Designing a nanobody against a BrnT family toxin

The target was a BrnT family toxin from Polynucleobacter.

Target sequence: MKFIYDSAKNDSNIEKHGLPLSDAKLLDWSAAYSWVDQRKDYGEERRIALIPNNQRVYCVVYVESKNEIRIISLRKANSREVNFYEEKTN

Starting nanobody, numbered sequentially along the chain: DVQLVESGGGLVQPGGSLRLSCAASGRTSSTNAMGWFRQAPGKEREFIGAIFLLLGTTYYALSEKGRFTISRDNSKNTLYLQMNSLRPEDTAVYYCAAGGGALRRPGQADYWGQGTLVTVSS

A model of the two together, with the target as the first chain:
Amino acid sequence: MKFIYDSAKNDSNIEKHGLPLSDAKLLDWSAAYSWVDQRKDYGEERRIALIPNNQRVYCVVYVESKNEIRIISLRKANSREVNFYEEKTN
Amino acid sequence: DVQLVESGGGLVQPGGSLRLSCAASGRTSSTNAMGWFRQAPGKEREFIGAIFLLLGTTYYALSEKGRFTISRDNSKNTLYLQMNSLRPEDTAVYYCAAGGGALRRPGQADYWGQGTLVTVSS
């Protein structure tokens, strides 16, 4: 499984959230809770995942393709998202 | 909006083998894991094993290794449970489950099939 990202998106994510998109590969994806992002027609199937790392939950927007995961955004989850994650995974 | 249908249950002798199937239909892209649970009479549903669809990684209950194998067809809409060396204690209704995260406990499943009965008896 390969993690890829667009450099402009990476720059924007660092500016907005202080996190490089490459950090997504360090998350515990085996503990992810994910669903299809239905907020907009993006022209592709974007997914949202809530993923733990070191007592914190992160929110990742990504696209799956053959043997690749393209990371679009990465940020810390807010308290509502953490509560949702705990409800779905406990 | 996801429908799961199990098949392949039946009567089998101790030491025998059986393969269960779970056909998924509907909005199957809304899920990220599929797995198997079972429920013997008078018992709670028990986790057997699951596959993480994104990673293709299988994992099993700590108590159940080596006899049961989970696999998936190339179309990704059918999950299998290969059961070998069956014992009378394996008699149960076997359920397919799916959800957005890891499946290890019944409460973590978002979707359930109706189950298929496996009876292990001579």

All structures and binding effects described here were predicted by computation, and none was measured.

In the first trial, the paired N32H and L54F edits seemed to hurt predicted binding badly. In the starting design, binder L54 in CDR2 nestled against target W29, E64 and I69, while binder N32 in CDR1 only grazed target A32, S34 and R47. The variant could not be placed reliably, and neither edit could be blamed alone. The starting design remained the parent, the best design so far and the basis for the next trial.

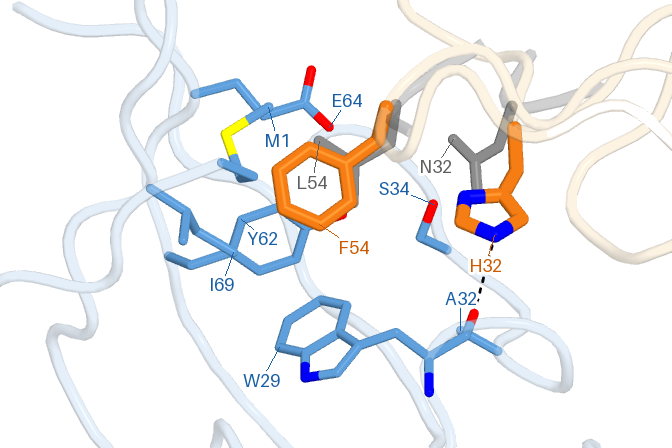
Binder edits N32H and L54F, with old side chains in gray, new ones in orange, and target residues including W29, S34, E64 and I69 in blue. Each close-up shows one of several predicted models, with close polar atoms joined by dashes; the text goes by what most predictions agree on, which may be fewer bonds.

The predicted effect of F52Y with G100R was strongly detrimental. The parent's F52, in CDR2, rested against target S30, and its G100, in CDR3, was hydrogen bonded to target S34, backbone to backbone. Both edits added bulk at the interface, and no dependable pose emerged.

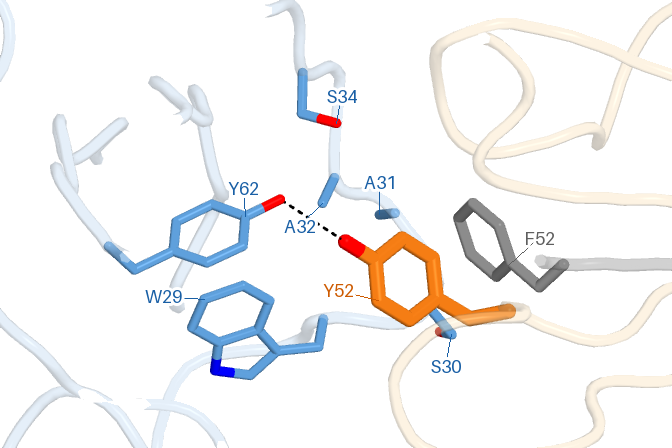
The F52Y edit, with target residues including W29, S30 and A32.

In the F52W variant, modelled recognition of the target was much poorer. Tryptophan put a larger ring system where phenylalanine had met target S30. Its placement was uncertain, but the result suggested that room there was limited.

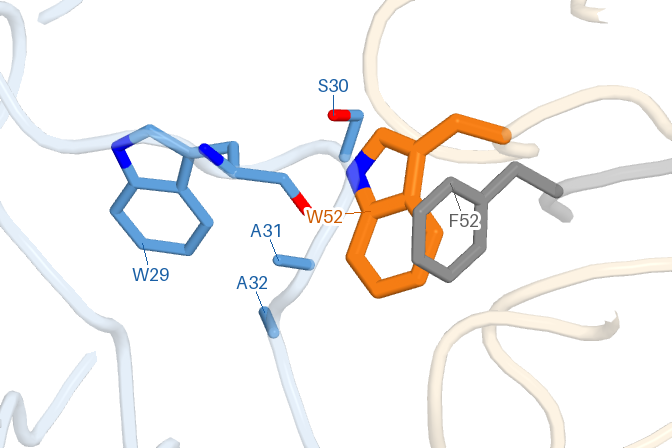
The F52W edit, with target W29, S30, A31 and A32.

Together, A102I and Q108S appeared to hurt predicted binding. In the parent's CDR3, A102 brushed target S30 and A32, and Q108 hydrogen bonded to the backbone of target T89. Isoleucine may have been too bulky or serine too short, but the variant gave no trustworthy structure to settle the matter.

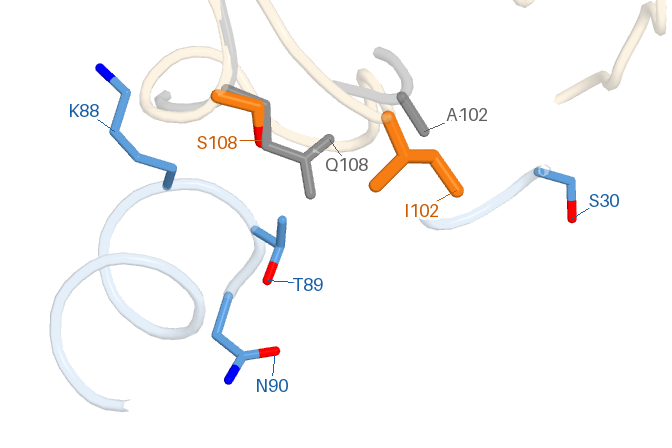
The A102I and Q108S edits, with target S30, K88, T89 and N90.

The computed effect of F52Y alone was detrimental. Tyrosine added just a hydroxyl to the ring that had leaned on target S30, yet the binding pose became uncertain. The loss was smaller than with tryptophan, consistent with a penalty that grew with size.

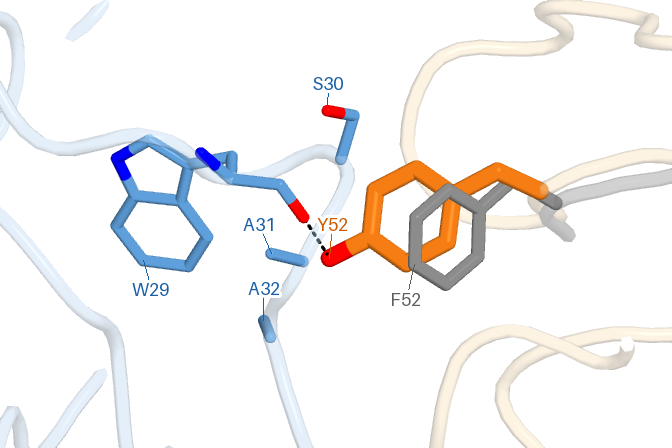
The F52Y edit, with target W29, S30, A31 and A32.

With G100R alone, predicted recognition was far poorer, so this edit did not need F52Y to do damage. No reliable complex showed whether the backbone bond to target S34 survived. Glycine lets a loop lie close against a strand, and a long, charged side chain was probably hard to accommodate.

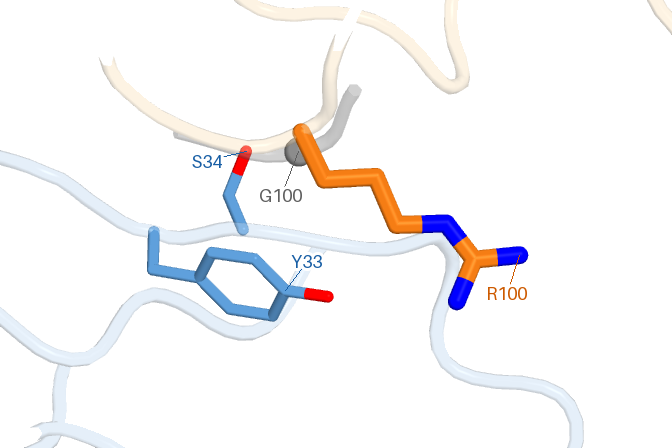
The G100R edit, with target Y33 and S34.

The S29Q edit seemed to do essentially nothing to predicted binding. Binder S29, in CDR1, hydrogen bonded to target E45 and, through its backbone, to target R47. Glutamine kept the backbone bond and exchanged the E45 bond for packing against target V36 and E45. The trade was apparently even, and the parent was retained.

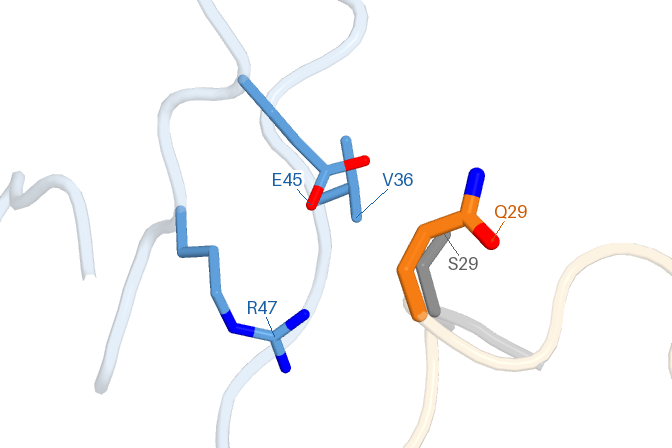
The S29Q edit, with target V36, E45 and R47.

The effect of S29H on modelled binding was unfavorable. Where serine had bonded to target E45 and R47, histidine could not be positioned with confidence. Since glutamine had been tolerated, the rigid ring was a likelier problem than size alone.

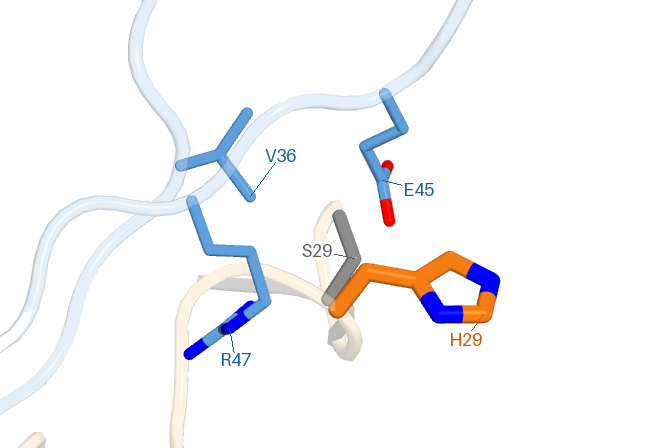
The S29H edit, with target V36, E45 and R47.

In the binder's S30T variant, recognition was predicted to be poorer. The parent's serine made only glancing contact with target S34 and V36, and the variant's pose was unresolved, so the contacts did not explain why an extra methyl group mattered.

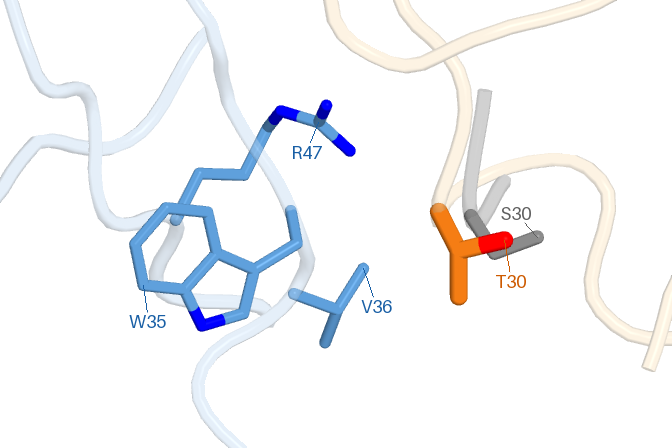
The binder's S30T edit, with target W35, V36 and R47.

The N32E edit looked very harmful to predicted binding. Binder N32 had only skimmed target A32, S34 and R47, and glutamate yielded no convincing complex despite the positive charge of R47. Its extra length or its charge may have been a poor fit for this spot.

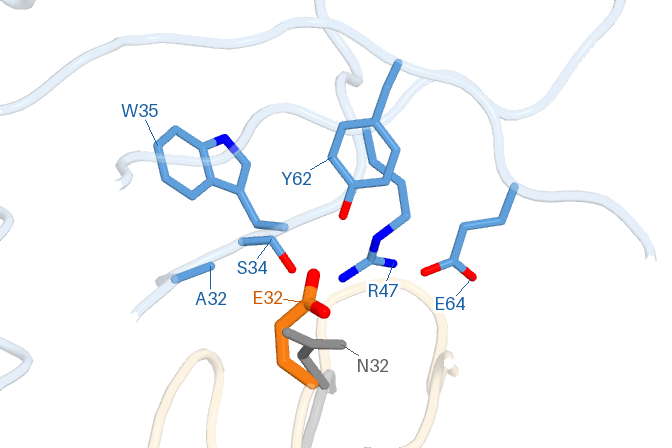
The N32E variant laid onto the parent's pose, with target residues including A32, S34, R47 and E64.

The computed effect of D110M was severely detrimental. Binder D110, in CDR3, made a hydrogen bond to target Y33 and a salt bridge to target K88. The variant's geometry was uncertain, but methionine has no carboxylate, and losing that group plausibly accounted for the drop.

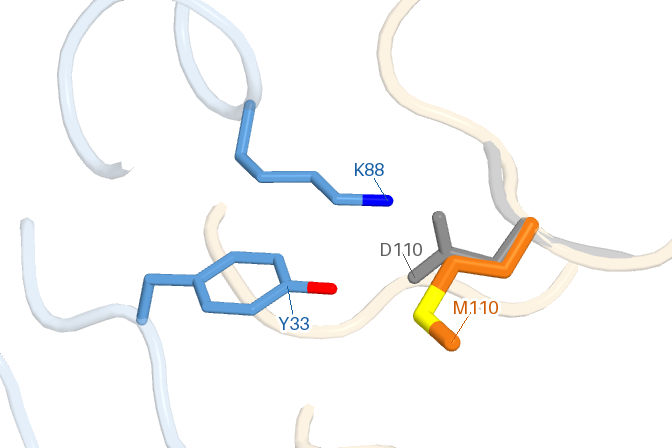
The D110M variant laid onto the parent's pose, with target Y33 and K88.

In the variant combining S29R and G100R, modelled recognition was much poorer. The parent's bonds from S29 to target E45 and R47, and from G100 to target S34, gave way to an ill-defined pose. G100R had been very damaging alone, so this trial said little about arginine at binder position 29.

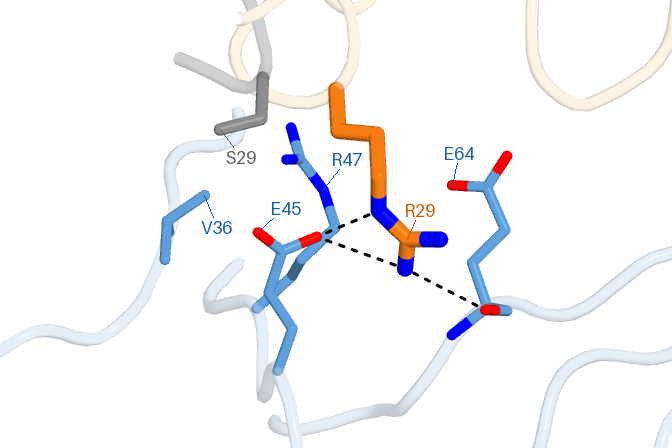
The S29R edit, with target V36, E45, R47 and E64.

The R27G and L54Y pair seemed to weaken predicted binding sharply. The first edit removed the CDR1 side chain that had hydrogen bonded to target Q38. The second put an aromatic ring where leucine had fitted against target W29, E64 and I69. No credible pose resulted, and as with L54F, the ring's own effect could not be separated out.

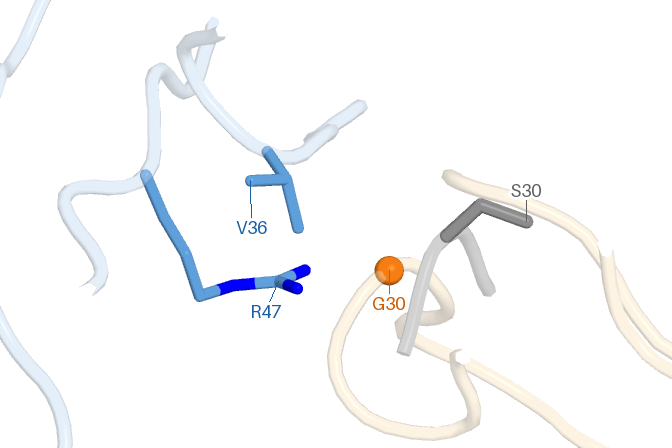
The binder's S30G edit, with target V36 and R47.

That close-up belongs to the S30G trial, which was run just before the R27G and L54Y pair. The effect of S30G on predicted binding was strongly detrimental. Binder S30 had only lightly touched target S34 and V36, and the variant had no reliable pose, so the contacts offered no explanation. With threonine also disfavored, serine may have helped to shape CDR1.

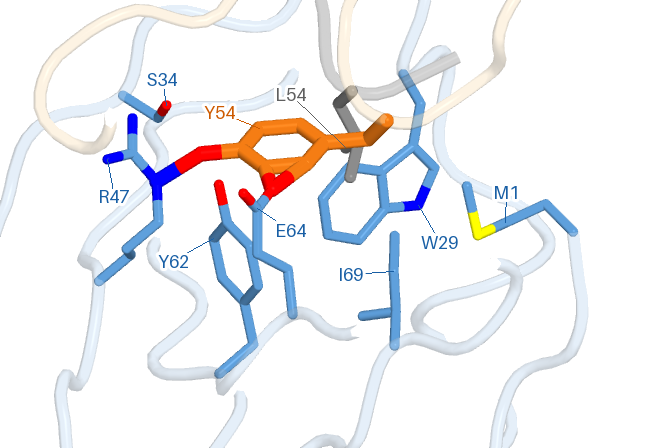
The L54Y edit from the R27G and L54Y trial, with target residues including W29, E64 and I69.

In the S29F variant, predicted recognition was poorer. Phenylalanine could not reproduce serine's side-chain bond to target E45, and the complex was poorly defined. Like histidine, it suggested that a ring suited this position less well than a flexible polar chain.

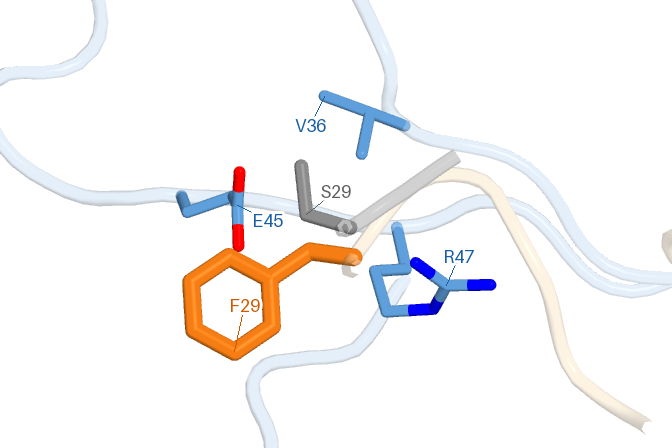
The S29F edit, with target V36, E45 and R47.

The Q108N edit seemed to help predicted binding. Glutamine had hydrogen bonded to the backbone of target T89, whereas asparagine bonded to the backbones of target K88 and N90. The same amide on a shorter stalk apparently matched the end of the target chain better. This variant became the parent.

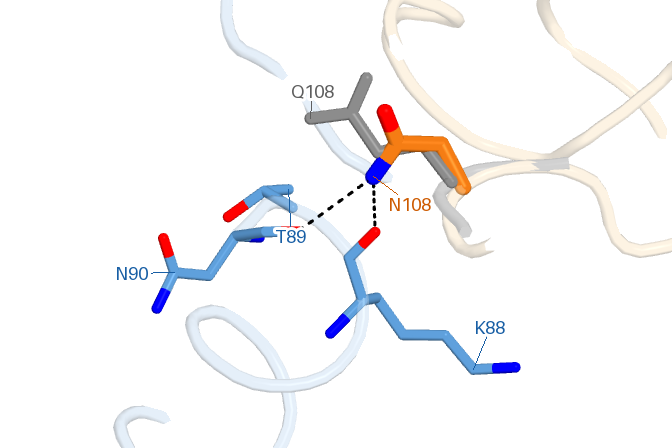
The Q108N edit, with target K88, T89 and N90.

The modelled effect of G100K on this new parent was strongly detrimental. Lysine kept the backbone bond to target S34 and added packing against target Y33 and W35. Elsewhere, however, binder L55 lost its contact with target S30, and binder D110 lost its hydrogen bond to target Y33 and its salt bridge to target K88. Making room for the side chain seemed to cost more than the local packing gained.

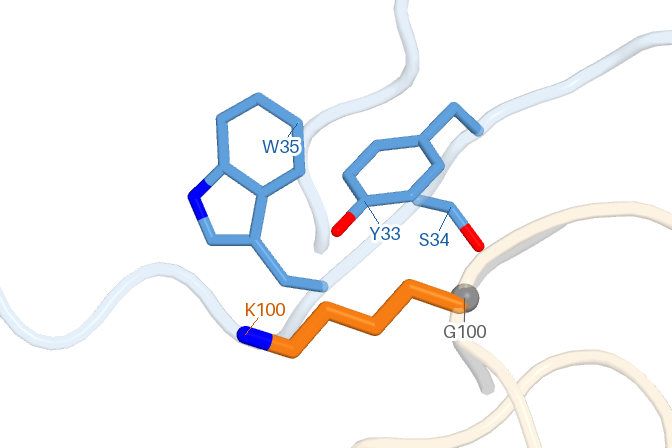
The G100K edit, with target Y33, S34 and W35.

With F52V and D110E added to the Q108N parent, predicted recognition was far better. Phenylalanine had pressed against target S30, while the smaller valine only grazed target W29 and S30. Glutamate kept the hydrogen bond to target Y33 and also packed against it, though the salt bridge to target K88 was gone. Less crowding, a better fit to Y33, or both may have helped, but neither edit was tested alone. Both were kept.

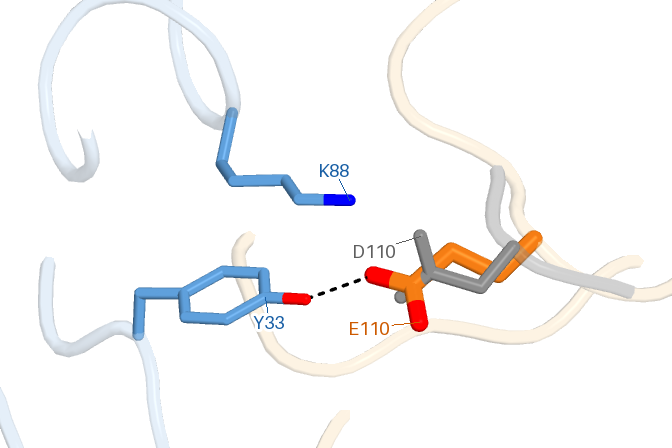
The D110E edit, with target Y33 and K88.

The best design overall carried F52V, Q108N and D110E, and was predicted to bind far better than the start, with a confidently modelled interface.

Final sequence: DVQLVESGGGLVQPGGSLRLSCAASGRTSSTNAMGWFRQAPGKEREFIGAIVLLLGTTYYALSEKGRFTISRDNSKNTLYLQMNSLRPEDTAVYYCAAGGGALRRPGNAEYWGQGTLVTVSS

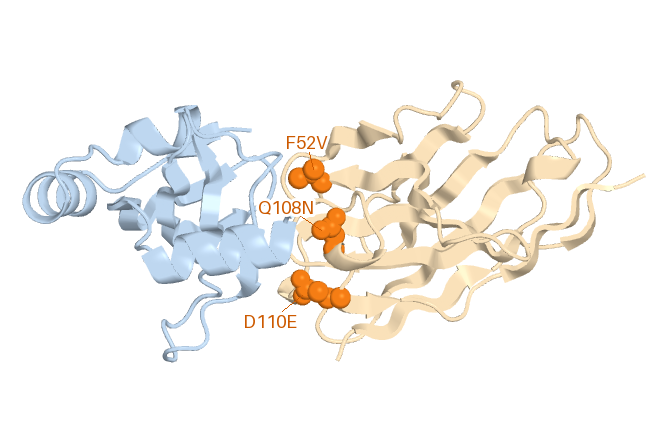
The whole final complex, with the target in pale blue, the binder in pale orange and the side chains that differ from the start as orange spheres.

Along the target's strands, the predictions favored small binder residues. G100 paired with the backbone of target S34, and S29 bonded to target E45 and R47, with glutamine an acceptable substitute. Binder S30 and N32 were best left alone despite their light contacts. In CDR2, the favored design used aliphatic side chains: L54 against target W29, E64 and I69, L55 against target W29 and S30, and a modest valine at 52.

In the rest of CDR3, the predictions favored polar side chains of suitable length. In the final model, binder R105 packed against target N90 and bonded to its backbone, binder N108 retained its bond to the backbone of target K88, and binder E110 both bonded to and lay against target Y33. The binder edits to avoid were long positive side chains at 100, larger aromatics at 52, rings at 29, threonine or glycine at 30, glutamate at 32 and methionine at 110. Aromatics at 54 were also suspect, though they were tried only alongside other edits.